Substitutions in an antibody Fv designed against an SLH domain-containing protein

The target is an SLH domain-containing protein from Eubacteriales, with the sequence: MEQGLTDTFHPDTPATRADTVTYLWKLAGKPSANDTVTFTDVAPGTEYADAVAWAVEQGITSGTSATTFSPDTTCTRGQIVTFLYRNFAE

The starting Fv, numbered sequentially along its heavy (H:) and light (L:) chains, is: VH: QVQLVQSGAEVKKPGSSVKVSCKASGGTFSKSFFSWVRQAPGQGLEWMGRISVKSGIANYAQKFQGRVTITADKSTSTAYMELSSLRSEDTAVYYCARDEKVRFGGSYILAMAVWGQGTAVTVSS VL: DIQMTQSPSSLSASVGDRVTITCRASQSVSEFLSWYQQKPGKAPKLLIYAADNLQSGVPSRFSGSGSGTDFTLTITSLQPEDFATYYCQQSHGFGVTFGQGTKVEIK

A model of the two together, with the target as the first chain:
């Protein structure tokens, strides 16, 4: 986890798929993805592009098609919070 | 070729826990994904969760959040599923499966290509 | 969660028949759909992945089609060893769900 990072994950607001995988990726220490993962709706070089590639490579989530990730689609907060607790609170 | 051998049948009391093992042989365990699927008598298949052995990160079906823990031990090439606070409704055969990561366009699909033989768990008073 | 509904729940057919089984998703799953065969007392066996890709070792009489919400498994010449229960399974996004199953019985 990055030093000085304030809690930007707010359980009362909707999280996008991009926000979700970025938060998980940061908690995991911003690991590199080893495989090429490309989606037409995820611009190369953005911070969440690395998080998306990692999350898909690790089987945490999938793309929404062979070529799209749908980074702006919202996720259920309850599922995300419980997933984070079970994997990172220990 | 990959083979998965599961621990033997269990009889449990309500309120207790069960931990099922799944020993893998063949393939590369440290880079593998393992899913757990259960099947109650006369019922269909129900996915419980999956672990990435490389990352140690598990993804759980919402129904089982808080009661299931999926782990992997690289030193013994064994995946585990532990289900706590057992109820009679948890009576089922529990399967482990090794997911195969398959290229799909610019991404991947995970499919449960290799299955263990199943472990019958009976929960009764 | 994405619900997967199979039709029919059961069917009876003769050896040599063409059999189709359908699977409908409550929302689009794109091509993230797999088919499994399960014989009584046995673990499931992967048949089809990514909607229409035949798994290695599976006979060519099995095929899959569809995308989005509507999918079909076809057996073009039913054999005695094909009586089993068939399940579709989606893996779109963060979760995995199975259909309720279709039992195929040989007349």

All structures and effects reported here come from computational prediction rather than measurement.

The first variant carries L:p.Ser30Thr and is predicted to underperform the starting design, which remains the current lead. L:Ser30, in CDR-L1, rests against Ser65 in a target loop. Threonine keeps the hydroxyl and adds a methyl branch that might crowd this contact, but the variant cannot be placed reliably on the target, so the cause is unresolved.

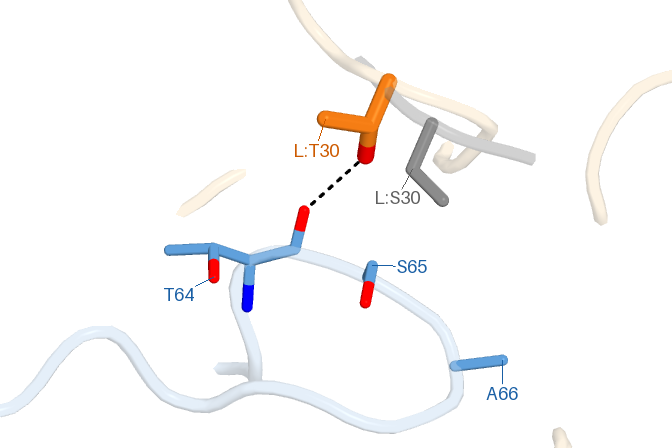
L:p.Ser30Thr beside target Thr64, Ser65 and Ala66, with the old side chain in gray, the new one in orange and target residues in blue. The close-ups each come from a single predicted structure, whose polar contacts are dashed; the text follows the consensus of the predictions, so the two can differ.

The predicted affinity conferred by H:p.Gly106Pro trails that of the current lead. The backbone of H:Gly106, in CDR-H3, hydrogen-bonds to the backbones of target Thr38 and Ala66. Proline has no amide hydrogen to donate and restricts the loop's shape, either of which could disrupt this pairing. The model finds no dependable binding mode in which to check that inference.

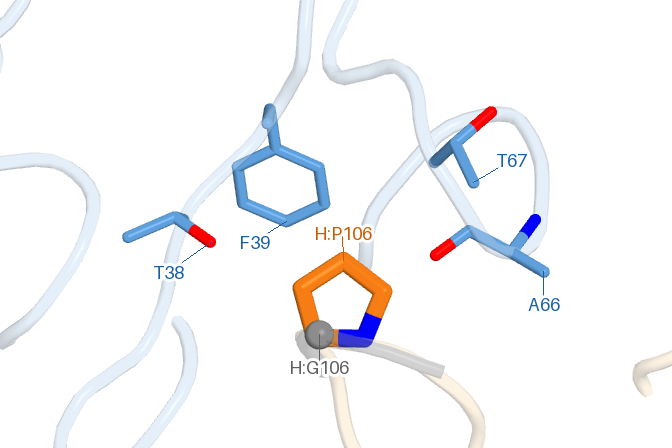
H:p.Gly106Pro with target Thr38, Phe39, Ala66 and Thr67.

For the L:p.Phe32Ser variant, computed affinity for the target falls relative to the current lead. The ring of L:Phe32, in CDR-L1, lies across target Ser62, Gly63 and Ser65, whose small size leaves the loop backbone accessible to a flat side chain. Serine is probably too short to cover this surface, although the variant's position on the target is uncertain.

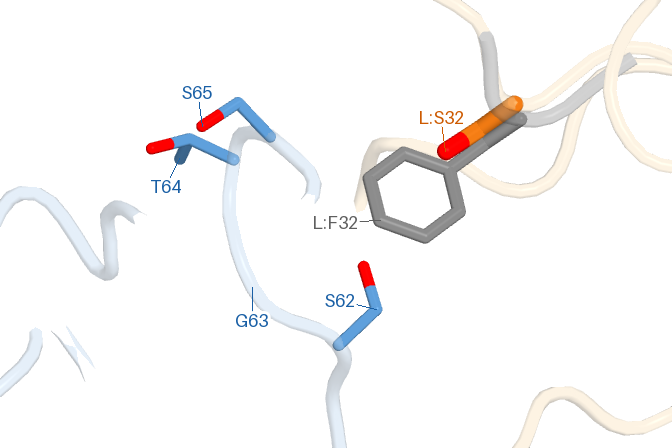
L:p.Phe32Ser, overlaid on the earlier design's pose, with target Ser62, Gly63, Thr64 and Ser65.

In a word, the prediction for H:p.Gly106Ala is better, and this variant becomes the current lead. Alanine retains glycine's backbone hydrogen bond to target Ala66 and replaces the one to Thr38 with packing against Thr38 and Phe39. Elsewhere, H:Ser55 packs against target Gln58, and H:Asn59 gains packing and a hydrogen bond at target Ile60, while H:Arg103 loses its bond to the backbone of target Thr36. A methyl group appears to fill a small space while preserving the amide hydrogen that proline removes.

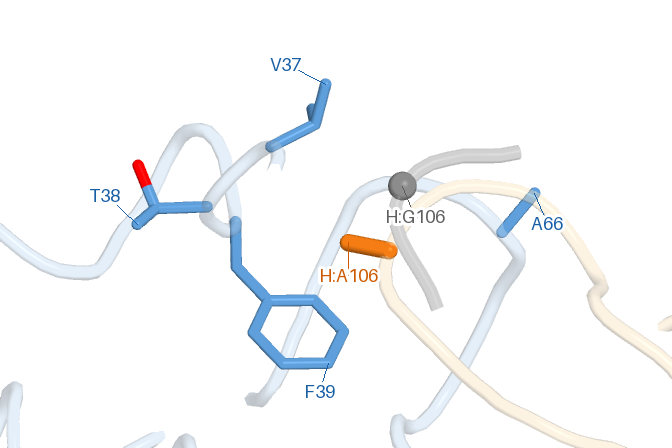
H:p.Gly106Ala with target Val37, Thr38, Phe39 and Ala66.

With L:p.Gly93Tyr, the binder is expected to hold the target less firmly than the current lead does. L:Gly93, in CDR-L3, makes backbone hydrogen bonds to target Thr61 and Ser62. Tyrosine gives these up and instead leans on target Arg17. L:His92 also loses its bond to the backbone of target Thr64, and H:Asn59 loses contacts with target Gly59 and Ile60. A large side chain seems to fit poorly where the two backbones approach so closely.

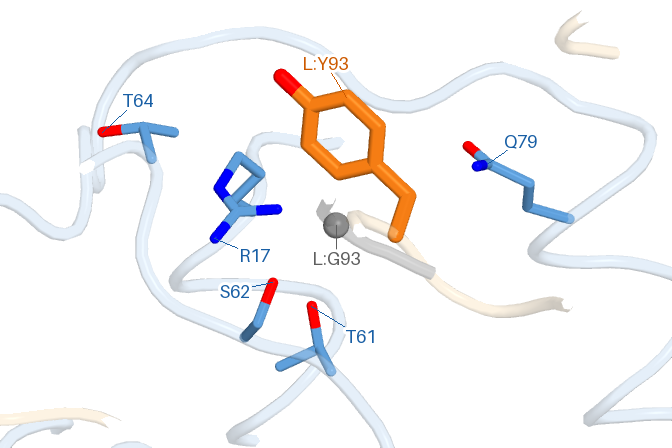
L:p.Gly93Tyr with target Arg17, Thr61, Ser62, Thr64 and Gln79.

Judged against the current lead, H:p.Ser55Ala confers improved predicted binding and is carried forward. H:Ser55, in CDR-H2, hydrogen-bonds to target Gln58 in the starting design but only packs against it in the current lead. Alanine keeps that packing, plausibly without the cost of shielding an unpaired hydroxyl from water. H:Leu110 gains contact with target Gly59, and L:Phe94 with target Val21. In exchange, H:Ile57 leaves target Phe83, and H:Ala58 and H:Asn59 lose hydrogen bonds to target Asn87 and Gly59, respectively, so the benefit may reflect a broader resettling.

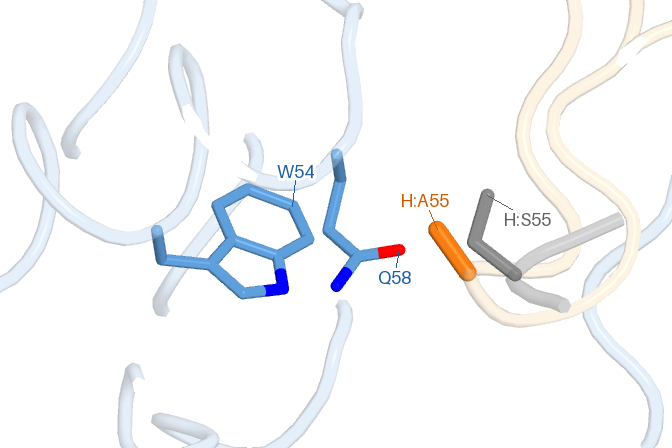
H:p.Ser55Ala with target Trp54 and Gln58.

The L:p.Ser30Asp variant roughly matches the current lead in the prediction and is not adopted. L:Ser30 now only grazes target Thr64 and Ser65, whereas aspartate packs against Ser65 without forming a salt bridge. This peripheral position evidently accepts a charge but gains little from it. Threonine's poorer result, in an earlier background, may therefore concern branching more than size.

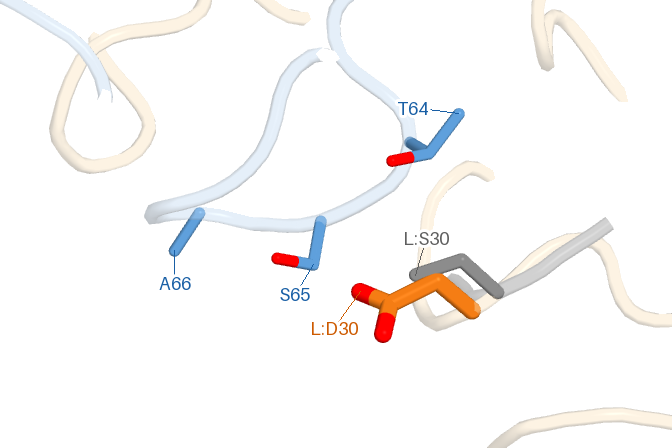
L:p.Ser30Asp with target Thr64, Ser65 and Ala66.

The modelled affinity conferred by H:p.Phe33Ile exceeds that of the current lead, which this variant replaces. H:Phe33, in CDR-H1, packs against target Gln58 at the end of a helix. Isoleucine only brushes Gln58 and Gly59, while H:Arg50 gains a hydrogen bond to the backbone of target Ile60. Since direct contact diminishes, one possible explanation is that removing the ring lets neighboring residues seat more favorably.

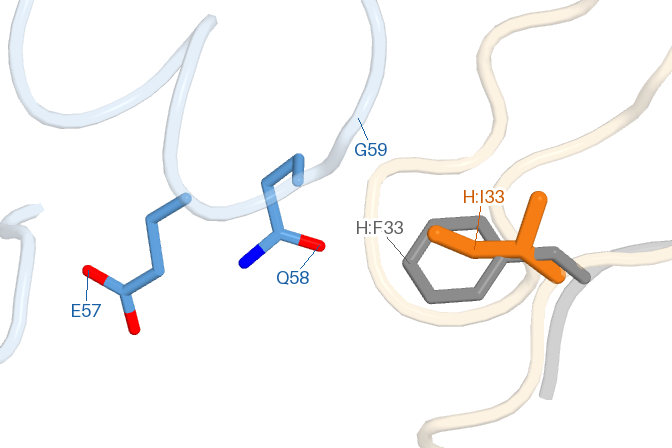
H:p.Phe33Ile with target Glu57, Gln58 and Gly59.

For the L:p.Ser91Arg variant, predicted affinity falls below that of the current lead. L:Ser91, in CDR-L3, has only marginal contact with target Ser62, and the same is true of arginine. The contacts do not explain the decline, though a long, charged side chain may be hard to accommodate within the Fv here.

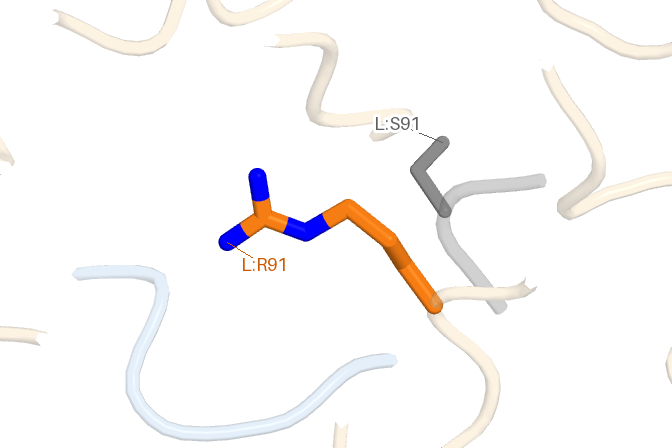
L:p.Ser91Arg, with no target residue close enough to be drawn.

The computed outcome for L:p.Ser91Asp is, in a word, worse. Like serine, aspartate scarcely reaches target Ser62, yet H:Arg50 loses its hydrogen bonds to the backbone of target Gly59 and Ile60, and H:Asn59 loses its bond to Ile60. As both charges are unfavorable, this position probably needs a small, neutral residue for indirect support of the interface. The current lead keeps serine.

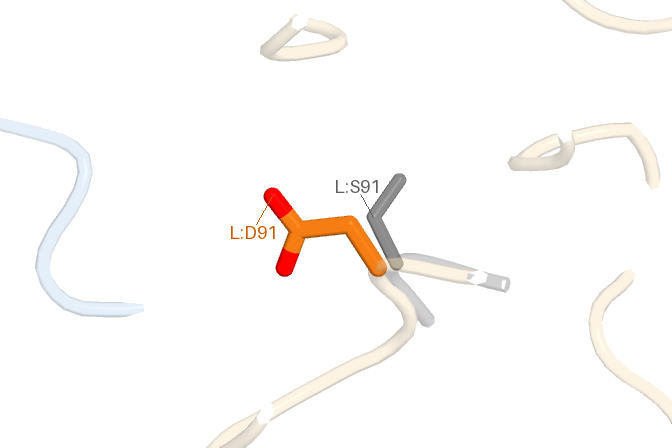
L:p.Ser91Asp, with no target residue near enough to appear.

With H:p.Phe104Tyr, the binder is predicted to hold the target about as firmly as the current lead, which stays in place. Either ring at this CDR-H3 position packs against target Ala66, and the added hydroxyl finds no hydrogen-bond partner on the target. A new contact between framework H:Tyr60 and target Thr82 brings no evident advantage.

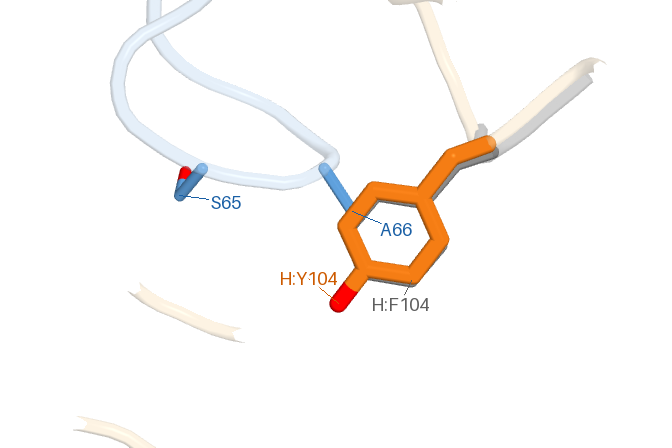
H:p.Phe104Tyr with target Ser65 and Ala66.

Judged against the current lead, H:p.Lys101Arg confers essentially no change in modelled binding and is set aside. H:Lys101, in CDR-H3, forms a salt bridge with target Asp35 in the starting design but now hydrogen-bonds to the backbone of target Glu57. Arginine makes the same bond, suggesting that either long, positively charged donor serves.

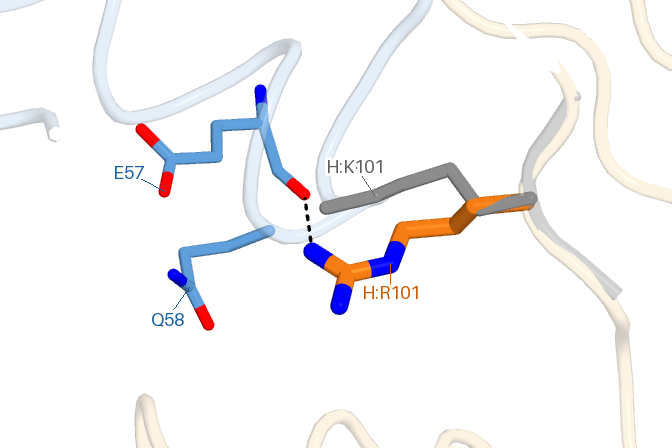
H:p.Lys101Arg with target Glu57 and Gln58.

The H:p.Ile33Leu variant is predicted to perform on a par with the current lead, so isoleucine stays. Leucine turns a glancing contact into packing against target Gly59, and H:Lys74 gains contact with target Phe88, but H:Arg50 loses its bond to the backbone of target Ile60. That bond therefore cannot be the whole reason for the advantage over phenylalanine. A medium-sized aliphatic side chain seems to be what matters.

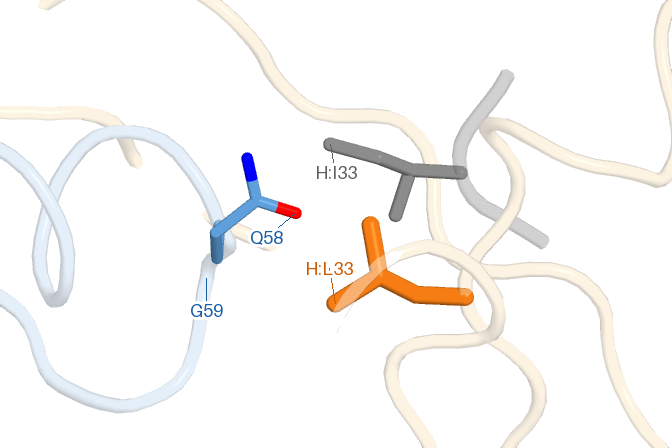
H:p.Ile33Leu with target Gln58 and Gly59.

The expected affinity conferred by H:p.Ser32Ala approximately equals that of the current lead, and the substitution is not retained. Neither serine nor alanine at this CDR-H1 position makes persistent contact with the target, so the hydroxyl appears dispensable. H:Tyr60 again picks up target Thr82 without apparent benefit.

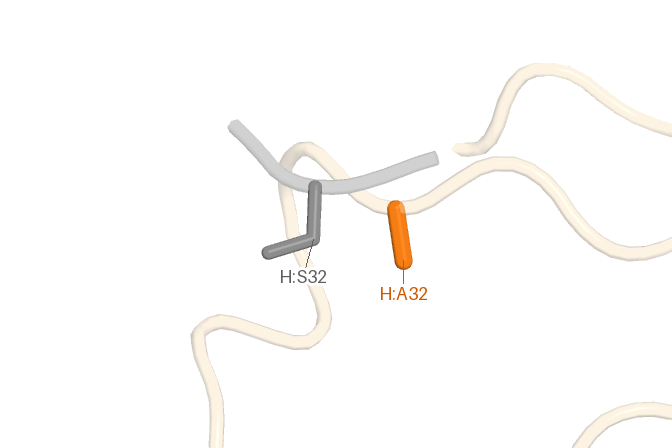
H:p.Ser32Ala, with no target residue within drawing range.

For the L:p.Gly93Arg variant, predicted affinity drops relative to the current lead. Arginine preserves glycine's backbone hydrogen bonds to target Thr61 and Ser62 and adds packing against target Arg17 and Thr64, but it places its positive charge near that of Arg17. L:Phe94 loses contact with target Ile60, while H:Tyr60 gains target Thr82. Repulsion may contribute, but neutral tyrosine is also unfavorable, which points to bulk as the shared problem.

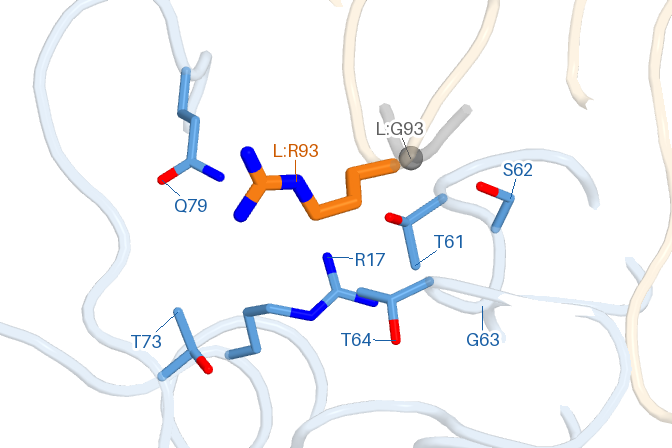
L:p.Gly93Arg with target Arg17, Thr61, Ser62, Gly63, Thr64, Thr73 and Gln79.

The best design overall carries H:p.Phe33Ile+p.Ser55Ala+p.Gly106Ala and an unchanged light chain. Its predicted binding is far better than that of the starting design, with moderate confidence in the modelled interface. Its sequence is: VH: QVQLVQSGAEVKKPGSSVKVSCKASGGTFSKSIFSWVRQAPGQGLEWMGRISVKAGIANYAQKFQGRVTITADKSTSTAYMELSSLRSEDTAVYYCARDEKVRFGASYILAMAVWGQGTAVTVSS VL: DIQMTQSPSSLSASVGDRVTITCRASQSVSEFLSWYQQKPGKAPKLLIYAADNLQSGVPSRFSGSGSGTDFTLTITSLQPEDFATYYCQQSHGFGVTFGQGTKVEIK

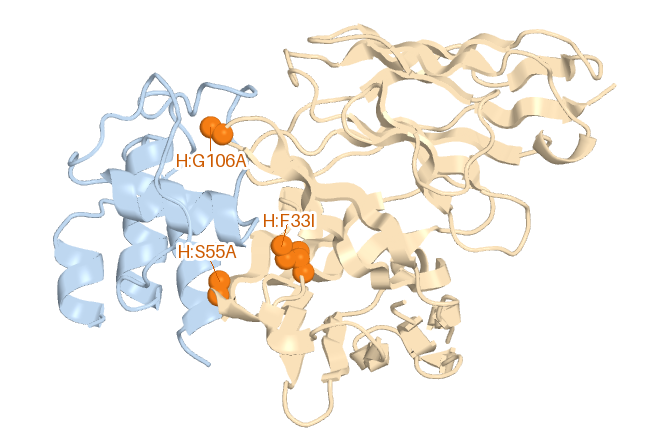
The final complex, with the target in pale blue, the binder in pale orange and side chains that differ from the start as orange spheres.

The predictions favor a binder that follows the target's Gly59 to Ala66 loop closely and hydrogen-bonds to its backbone. H:Arg50 and H:Asn59 supply polar side chains at its beginning, L:His92 and the backbone of L:Gly93 engage its middle, and the backbone of H:Ala106 pairs with its end. Aromatic rings at L:32, L:94 and H:104 cover this loop, with L:Phe94 also reaching target Thr20 and Val21. In the final model, H:Ile57 adds hydrophobic contact with target Trp54 and Ile60, and H:Arg103 and H:Tyr108 engage target Asp35, although these positions are untested by substitution.

The predicted gains come from modest nonpolar side chains: alanine at H:106 against target Phe39, alanine at H:55 against target Gln58, and isoleucine or leucine at H:33. There is latitude for lysine or arginine at H:101, phenylalanine or tyrosine at H:104, serine or alanine at H:32, and serine or aspartate at L:30. The predictions disfavor bulk at L:93, either charge at L:91 and, with less structural certainty, proline at H:106, threonine at L:30 and replacing the L:32 ring with serine.